# A nanobody on the R8–D19 helix and neighbouring strands of a DUF3081 domain

The most distinctive residue of this site is an arginine on a target helix, which a binder can meet with an acidic side chain. Around it lie a nonpolar strand surface and several loops with exposed backbone. The target is a DUF3081 domain-containing protein from unclassified *Shewanella*, and the binder is a nanobody. All structures here are computed models, and every shift in binding is a prediction, not a measurement.

Target sequence: MHNELDIRWALSVAGKIRDQGTLISNSDDPTLEYRLGTITLETDIDGYTIKLTDGRAKLTLFFHHKYELEYPDVTAMEGFMARLHELDKQSLE

Starting nanobody: QVQLQESGGGLVQSGGSLRLSCAASRNINDIDIMGWYRQAPGNQRELVASIFINGRTRYVDSVKGRFTISRDIAENTVYLQMNSLNPEDTAVYYCKGFQITRVELGDYWGKGTQVTVSS

Co-folded model of the target and the binder:
Amino acid sequence: MHNELDIRWALSVAGKIRDQGTLISNSDDPTLEYRLGTITLETDIDGYTIKLTDGRAKLTLFFHHKYELEYPDVTAMEGFMARLHELDKQSLE
Amino acid sequence: QVQLQESGGGLVQSGGSLRLSCAASRNINDIDIMGWYRQAPGNQRELVASIFINGRTRYVDSVKGRFTISRDIAENTVYLQMNSLNPEDTAVYYCKGFQITRVELGDYWGKGTQVTVSS
């Protein structure tokens, strides 16, 4: 049984990706993407949510400590979480 | 905290133009998305136009071709040029900023400026 996602921790990782990642520009896509390692942080078109994804799993963060986590199977979810933890442990100072 | 102050609203005849300004209290290069929203009485607040930190813009269909969002980074100001106005554009217009931080998603709103378009 997984513990409930710590949304404050997830926001800390998202902020690191925004600050330290590479802003990906796409002339045909009006949304923003930031990439750090294998994780992409995306915004929605009106700046209401953000999404973190490794291409298989997707974590959507909303205001007021709400989230949705989508994944095809447990292995994908666990791999995604491991990659987020790896980014969290990186020293970028 | 980011403070936003709108100006430029007023009364204008149908077919006329107005330019709204949104002055920010700090560097808008740190704000991931700036946008204009509007709310007519009895309606939900709706997106009108957005400008992203990379300079890309987005418009809802009802204003496309008539409204232009732009920014002046040096002046920390975002603009909405509104042309060919009609009475259905009557609303309070709000400036919004959205910022991604390590602590929270930052959501900043101005107090609004009234736009009234007469027949």
């Amino acid at each position: 049984m997984h513990n409930e996602l710590d949304i404050r921790w997830a926001l800390s990782v998202a902020g690191k990706i925004r600050d330290q990642g590479t802003l990906i520009s796409n002339s045909d896509d009006p949304t923003l993407e930031y990439r750090l390692g294998t994780i992409t942080l995306e915004t929605d078109i009106d700046g209401y949510t953000i999404k973190l994804t490794d291409g298989r799993a997707k974590l959507t963060l909303f205001f007021h400590h709400k989230y949705e986590l989508e994944y095809p199977d447990v292995t994908a979810m666990e791999g995604f979480m491991a990659r987020l933890h790896e980014l969290d442990k990186q020293s970028l100072e | 905290q980011v403070q936003l102050q709108e100006s430029g609203g007023g009364l204008v005849q149908s077919g006329g133009s107005l330019r709204l300004s949104c002055a920010a209290s700090r560097n808008i290069n740190d704000i991931d998305i700036m946008g204009w929203y509007r709310q007519a009485p009895g309606n939900q607040r709706e997106l009108v136009a957005s400008i992203f930190i990379n300079g890309r813009t987005r418009y809802v269909d009802s204003v496309k071709g008539r409204f232009t969002i732009s920014r002046d980074i040096a002046e920390n100001t975002v603009y909405l040029q509104m042309n060919s106005l009609n009475p259905e554009d009557t609303a309070v217009y709000y400036c919004k900023g959205f910022q991604i931080t390590r602590v929270e998603l930052g959501d900043y709103w101005g107090k609004g400026t009234q736009v009234t378009v007469s027949s």

Numbering runs sequentially along each chain. The arginine is the target's R18. In the starting model, binder D32 (CDR1) forms a salt bridge with it and a hydrogen bond to the target's Y34, while the backbone of binder D30 also bonds to R18. CDR2 lies along the target's L23–L32 stretch. In CDR3, binder R102 reaches the helix at G15, K16 and D19, and binder F98, I100 and L105 cover nonpolar residues including the target's I50. Each mutant below is compared with the parent, the best design so far.

## The CDR1 edge and the end of CDR3

The first mutant carries N29S, in CDR1. The edit is predicted to be advantageous, and the mutant becomes the parent. Neither asparagine nor serine has a steady contact with the target, so the contacts at this position do not explain the gain. Elsewhere, binder K96 gains a hydrogen bond to the backbone of the target's G47, K96 and F98 both reach the target's Y48, and binder F52 loses its contact with the target's T31.

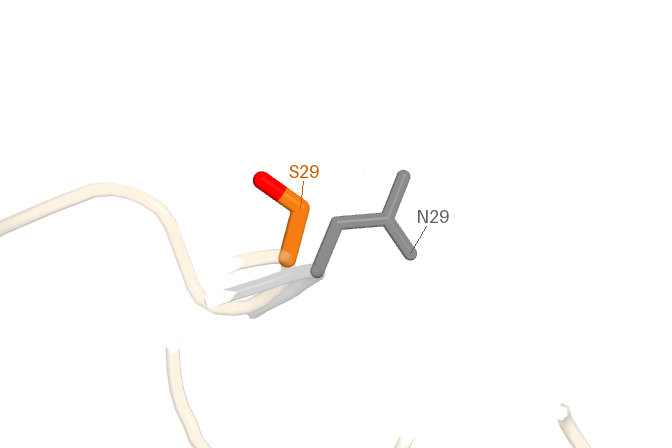
Close-up of N29S, with the old side chain gray and the new one orange; no target residue (blue in these views) is close enough to be drawn. Throughout, dashed lines are the polar contacts of just the one model drawn; the text follows the consensus of the predictions, so the two can differ.

The next edit is D107N, near the end of CDR3. It is predicted to be advantageous and is carried forward. Both side chains rest against the target's F63, and the mutant even loses the K96 bond to G47 and the F98 contact with Y48. The likely benefit is the removal of a negative charge from beside an aromatic ring.

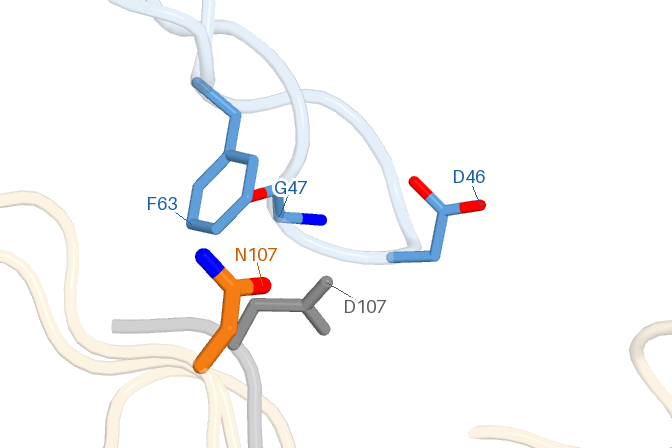
Close-up of D107N, near the target's D46, G47 and F63.

## CDR3 across the strands and the helix

One mutant combines R58F in CDR2 with F98R and V103L in CDR3. Together the edits are predicted to be severely damaging, and the parent stays. F58 keeps the contact with the target's I45 and adds P30. R98 gains hydrogen bonds to the backbone of the target's G47 and T49, but gives up the parent phenylalanine's contacts with T43 and I50. L103, like V103, only brushes the target's L11. Contacts from binder R102, L105 and N107 also thin out. Exchanging an aromatic side chain for a charged one on a partly nonpolar surface may contribute, but the three edits cannot be separated.

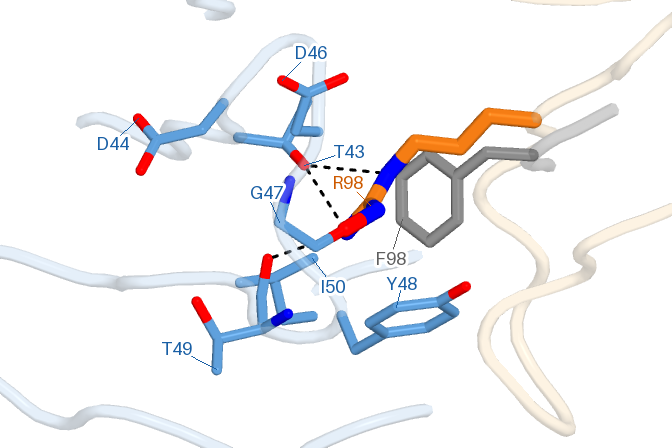
Close-up of F98R, near the target's T43, D44, D46, G47, Y48, T49 and I50.

T101Y enlarges a CDR3 side chain that has only marginal contact with the target's L11 and G15. The edit is predicted to be severely damaging, so the parent is unchanged. Y101 still only grazes L11, while binder F98 loses the target's I50 and binder R102 loses K16. The added bulk probably disturbs its neighbours without earning a contact of its own.

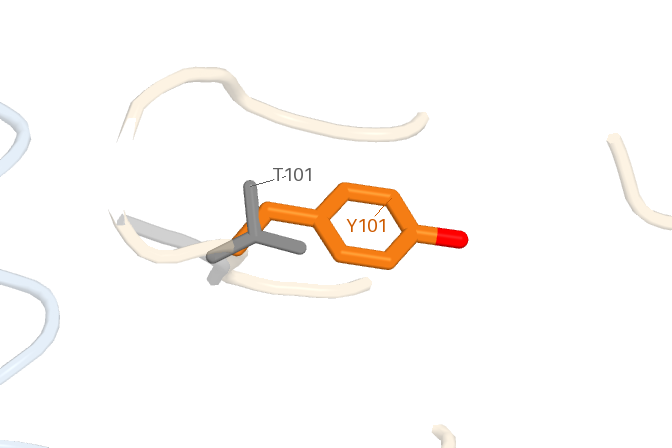
Close-up of T101Y; no target residue is close enough to be drawn.

R102Y changes the residue facing the target's helix. It is predicted to be tolerated, with binding about level, and the parent is kept. The arginine has a salt bridge with the target's D19, contacts with G15, K16 and L92, and a backbone-to-backbone hydrogen bond with S12. The tyrosine keeps that backbone bond, touches S12, G15, K16 and D19, and replaces the salt bridge with a hydrogen bond to D19. Its ability to combine aromatic contact with hydrogen bonding may offset the lost charge pair.

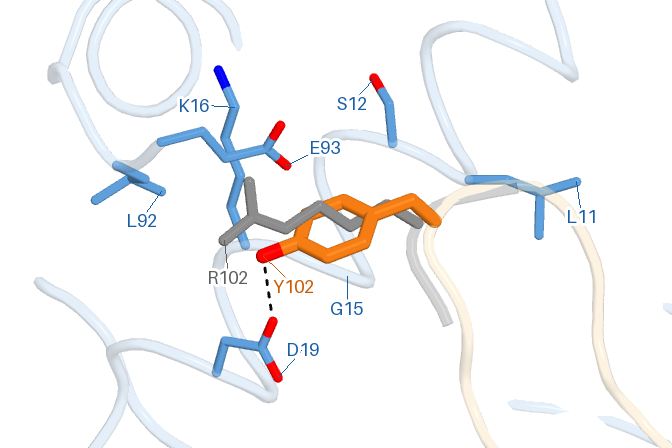
Close-up of R102Y, near the target's L11, S12, G15, K16, D19, L92 and E93.

## The R18 side and the F63 side

Another mutant joins D30E and I31V in CDR1 with S50G in CDR2. The combination is predicted to be advantageous and becomes the parent. E30 keeps the backbone hydrogen bond to the target's R18, V31 loses a faint touch on R18, and G50 stays at the margin of I45, as S50 was. Binder F52 regains the target's T31. These small changes do not account for the gain, and no single edit can be credited.

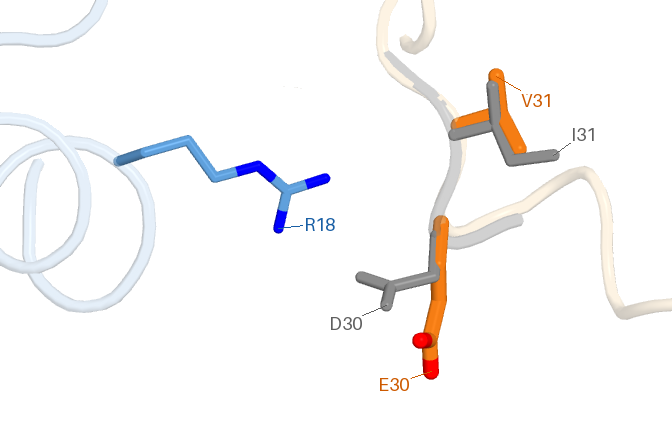
Close-up of D30E and I31V, near the target's R18.

N107V returns to the end of CDR3. The edit is predicted to be advantageous, and the valine is carried forward. Where N107 touches only the target's F63, V107 touches both F63 and Y48. Binder K96 and F98 also reach Y48, and binder L105 gains L61. A nonpolar side chain plausibly suits these two aromatic neighbours better than a polar amide.

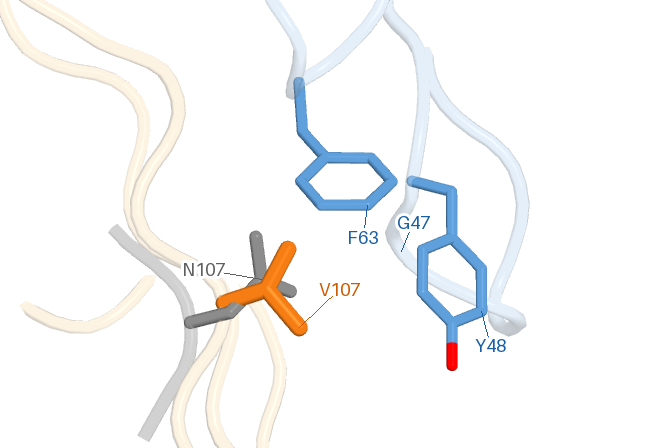
Close-up of N107V, near the target's G47, Y48 and F63.

## The CDR2 tip and the D46–G47 loop

N54L places a larger, nonpolar side chain at the tip of CDR2. It is predicted to be damaging, and the parent remains. Both residues contact the target's L23, and no other contact change is recorded, so the contacts leave this loss unexplained.

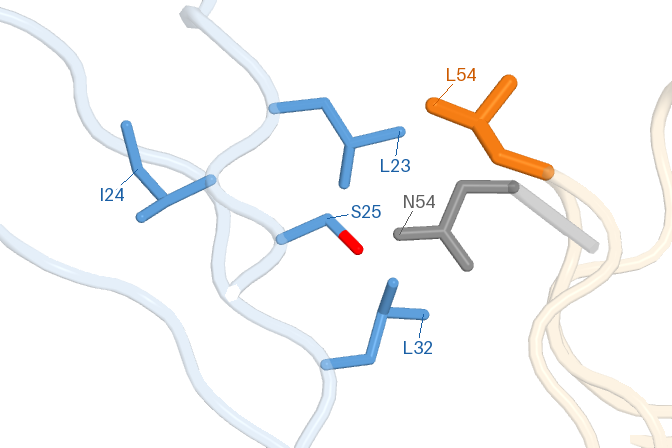
Close-up of N54L, near the target's L23, I24, S25 and L32.

K96I alters the CDR3 residue beside the target's D46–G47 loop. The edit is predicted to be severely damaging and is not kept. The lysine side chain bonds to the backbone of D46 and G47 and rests on Y48; the isoleucine has only slight contact with Y48. Binder F98 also loses T43 and I50, and binder L105 loses L61. Isoleucine's side chain cannot form hydrogen bonds, which probably accounts for part of the loss.

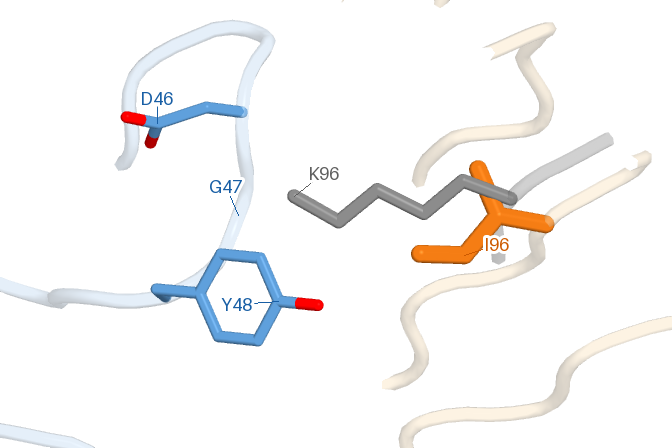
Close-up of K96I, near the target's D46, G47 and Y48.

## The nonpolar surface and the I45 edge

L105F swaps one nonpolar CDR3 side chain for a larger, aromatic one. It is predicted to be damaging, so the parent stands. F105 keeps all of the leucine's neighbours on the target, L11, I50, L61, F62 and F63, and adds T49. Yet binder F98 and V107 lose Y48, and binder N54 loses L23, while binder D32 gains L32. The larger ring may crowd a space that leucine already fills.

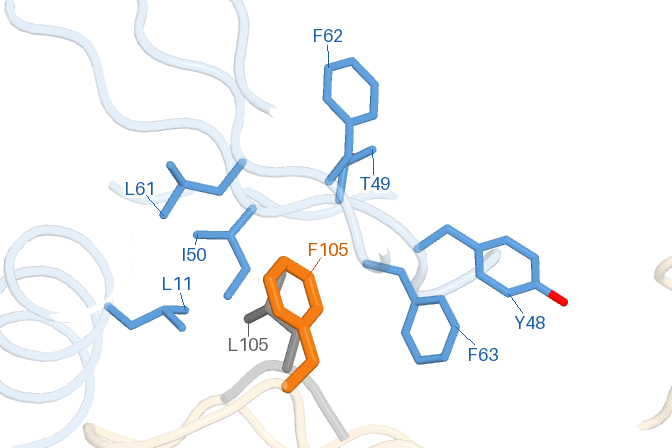
Close-up of L105F, near the target's L11, Y48, T49, I50, L61, F62 and F63.

V107I makes a smaller change at the end of CDR3. The edit is predicted to be tolerated, with no clear difference, and the valine is retained. I107 holds the same two target residues, Y48 and F63, though binder L105 loses L61 and F62. Both side chains are nonpolar, which fits the similar result.

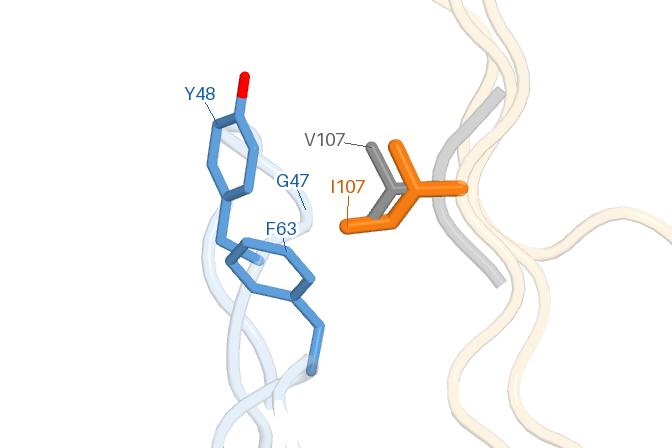
Close-up of V107I, near the target's G47, Y48 and F63.

R58Y, in CDR2, is likewise predicted to be tolerated, and the parent is unchanged. R58 bonds to the backbone of the target's D29 and lies against I45. Y58 loses that bond, keeps I45 and adds P30. Binder L47 gains I45 and binder R56 gains N26, while binder F52 loses D44. Extra nonpolar contact may roughly pay for the missing hydrogen bond.

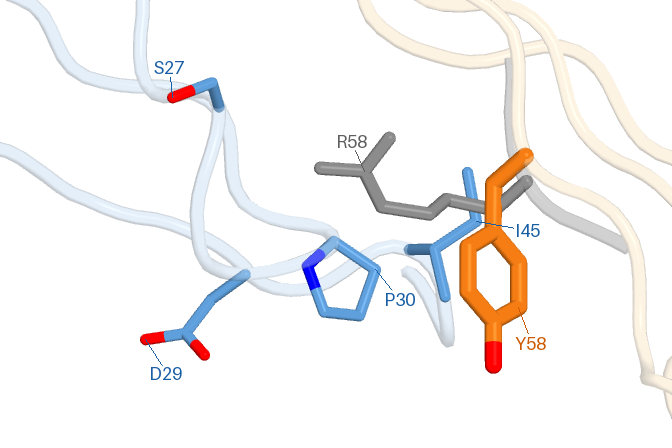
Close-up of R58Y, near the target's S27, D29, P30 and I45.

## CDR2 along the L23–Y34 stretch

I53W puts a much larger side chain in the middle of CDR2. It is predicted to be severely damaging, and isoleucine stays. I53 touches the target's L32; W53 shifts to Y34, with both packing and a hydrogen bond. Binder R102 gains S12, but binder R56 loses its bond to the backbone of T31, F52 loses D44 and F98 loses T43. The tryptophan's size probably costs more in the surrounding contacts than it gains at Y34.

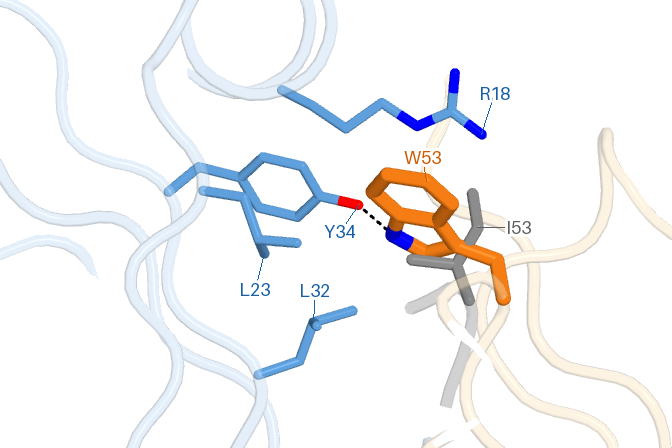
Close-up of I53W, near the target's R18, L23, L32 and Y34.

N54P tests proline at the CDR2 tip. The edit is predicted to be severely damaging, leaving the parent in place. P54 still touches the target's L23, but the backbone bond from binder E30 to R18 disappears, as do the contacts of binder I53 with L32 and L105 with F62. Proline's rigid backbone may not suit this loop.

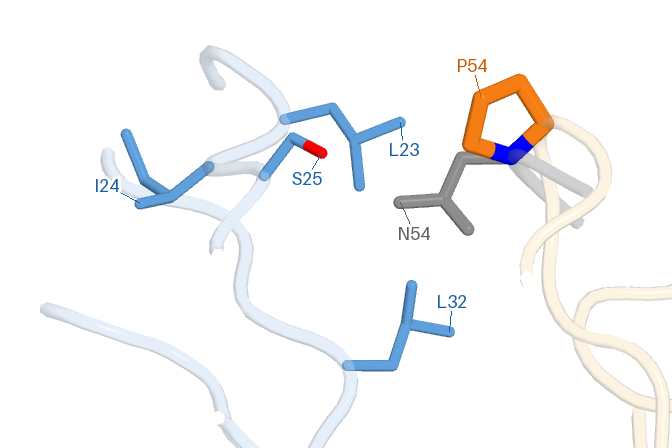
Close-up of N54P, near the target's L23, I24, S25 and L32.

## The CDR3 margin and the ends of the site

E104L replaces a charged CDR3 side chain with a nonpolar one. It is predicted to be tolerated, and the parent is kept. Both residues make only glancing contact with the target's L11 and H65, which fits the small effect.

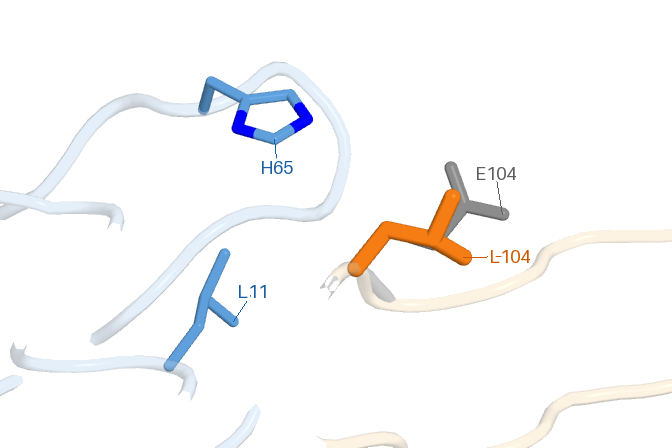
Close-up of E104L, near the target's L11 and H65.

I100Q introduces a polar side chain into the centre of CDR3. The edit is predicted to be damaging and is set aside. I100 lies against the target's R18, L41 and I50. Q100 keeps R18 and I50 and gains a hydrogen bond to the backbone of A14, but loses L41, and binder D32 loses its bond to Y34. A polar amide is probably a poorer match for the nonpolar residues here.

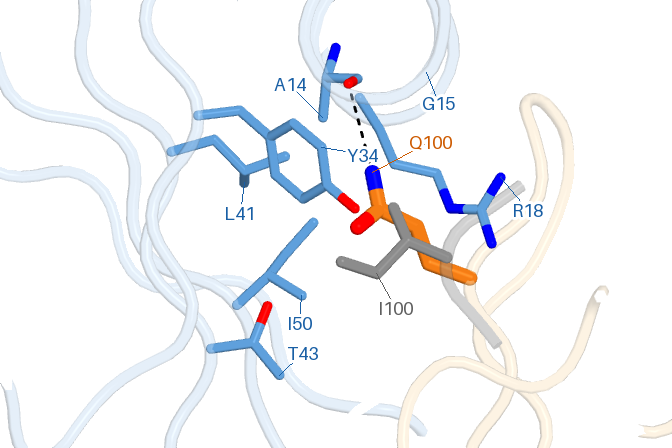
Close-up of I100Q, near the target's A14, G15, R18, Y34, L41, T43 and I50.

R56L, in CDR2, is predicted to be damaging, so arginine remains. The R56 side chain bonds to the backbone of the target's D29 and T31. L56 has only light contact with S25, N26 and S27. Leucine cannot replace those hydrogen bonds, a likely reason for the loss.

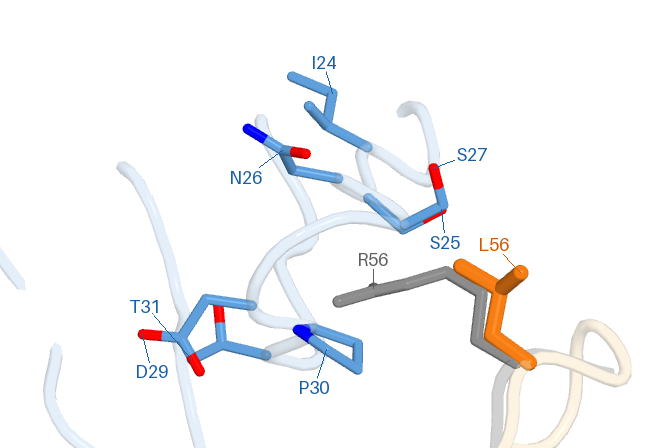
Close-up of R56L, near the target's I24, S25, N26, S27, D29, P30 and T31.

The next mutant combines D32I in CDR1 with R102N and V103Q in CDR3. Together they are predicted to be severely damaging, and the parent is unchanged. I32 loses the salt bridge with the target's R18 and the bond to Y34. N102 loses the salt bridge with D19 and the backbone bond with S12, retaining only faint contacts. Q103 gains a hydrogen bond to R8. The loss of two charge pairs is a plausible cause, although the edits are not tested separately.

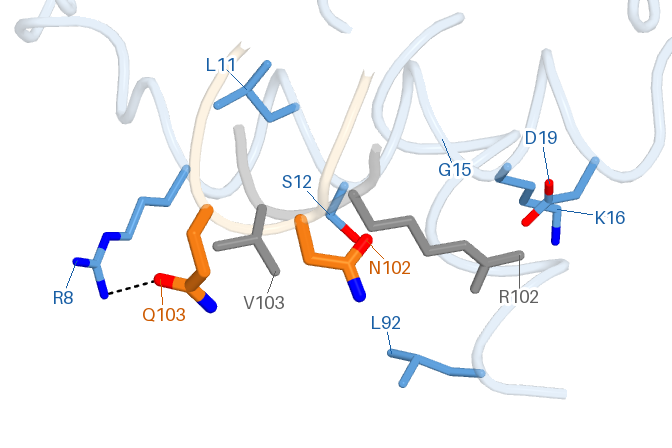
Close-up of R102N and V103Q, near the target's R8, L11, S12, G15, K16, D19 and L92.

## The final design

The best design is the last parent, which carries N29S, D30E, I31V, S50G and D107V relative to the start. It is predicted to bind far better than the starting nanobody, though whether it binds at all remains unknown.

Final nanobody: QVQLQESGGGLVQSGGSLRLSCAASRNISEVDIMGWYRQAPGNQRELVAGIFINGRTRYVDSVKGRFTISRDIAENTVYLQMNSLNPEDTAVYYCKGFQITRVELGVYWGKGTQVTVSS

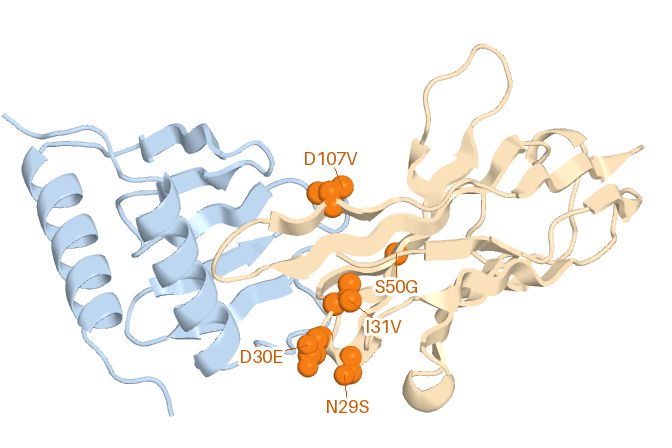
The whole final complex, with the target pale blue, the binder pale orange and the side chains that differ from the start shown as orange spheres.

## What this target wants from a binder

The predictions favor an acidic residue at binder 32, facing the target's R18 and Y34, although its replacement is tested only alongside other edits. At 102, arginine and tyrosine both serve the helix around D19; asparagine appears only in a damaging combination.

Over the nonpolar surface, they favor isoleucine at 100 and leucine at 105, with glutamine and phenylalanine respectively less suitable. Phenylalanine at 98 looks useful, but the case against arginine there is confounded. At 107, beside the target's Y48 and F63, the preference runs from aspartate through asparagine to valine, with isoleucine about equal to valine.

Where the target offers backbone, side chains that can hydrogen bond are preferred: lysine at 96 for D46 and G47, and arginine at 56 for D29 and T31. Position 58 accepts arginine or tyrosine.

The CDR2 tip is best left with isoleucine at 53 and asparagine at 54, avoiding tryptophan at the first and leucine or, especially, proline at the second. Tyrosine at 101 is also best avoided, while 104 matters little in the one change tried. The gains from N29S and from the D30E, I31V and S50G group are worth keeping, but their contacts offer no firm rule to carry elsewhere.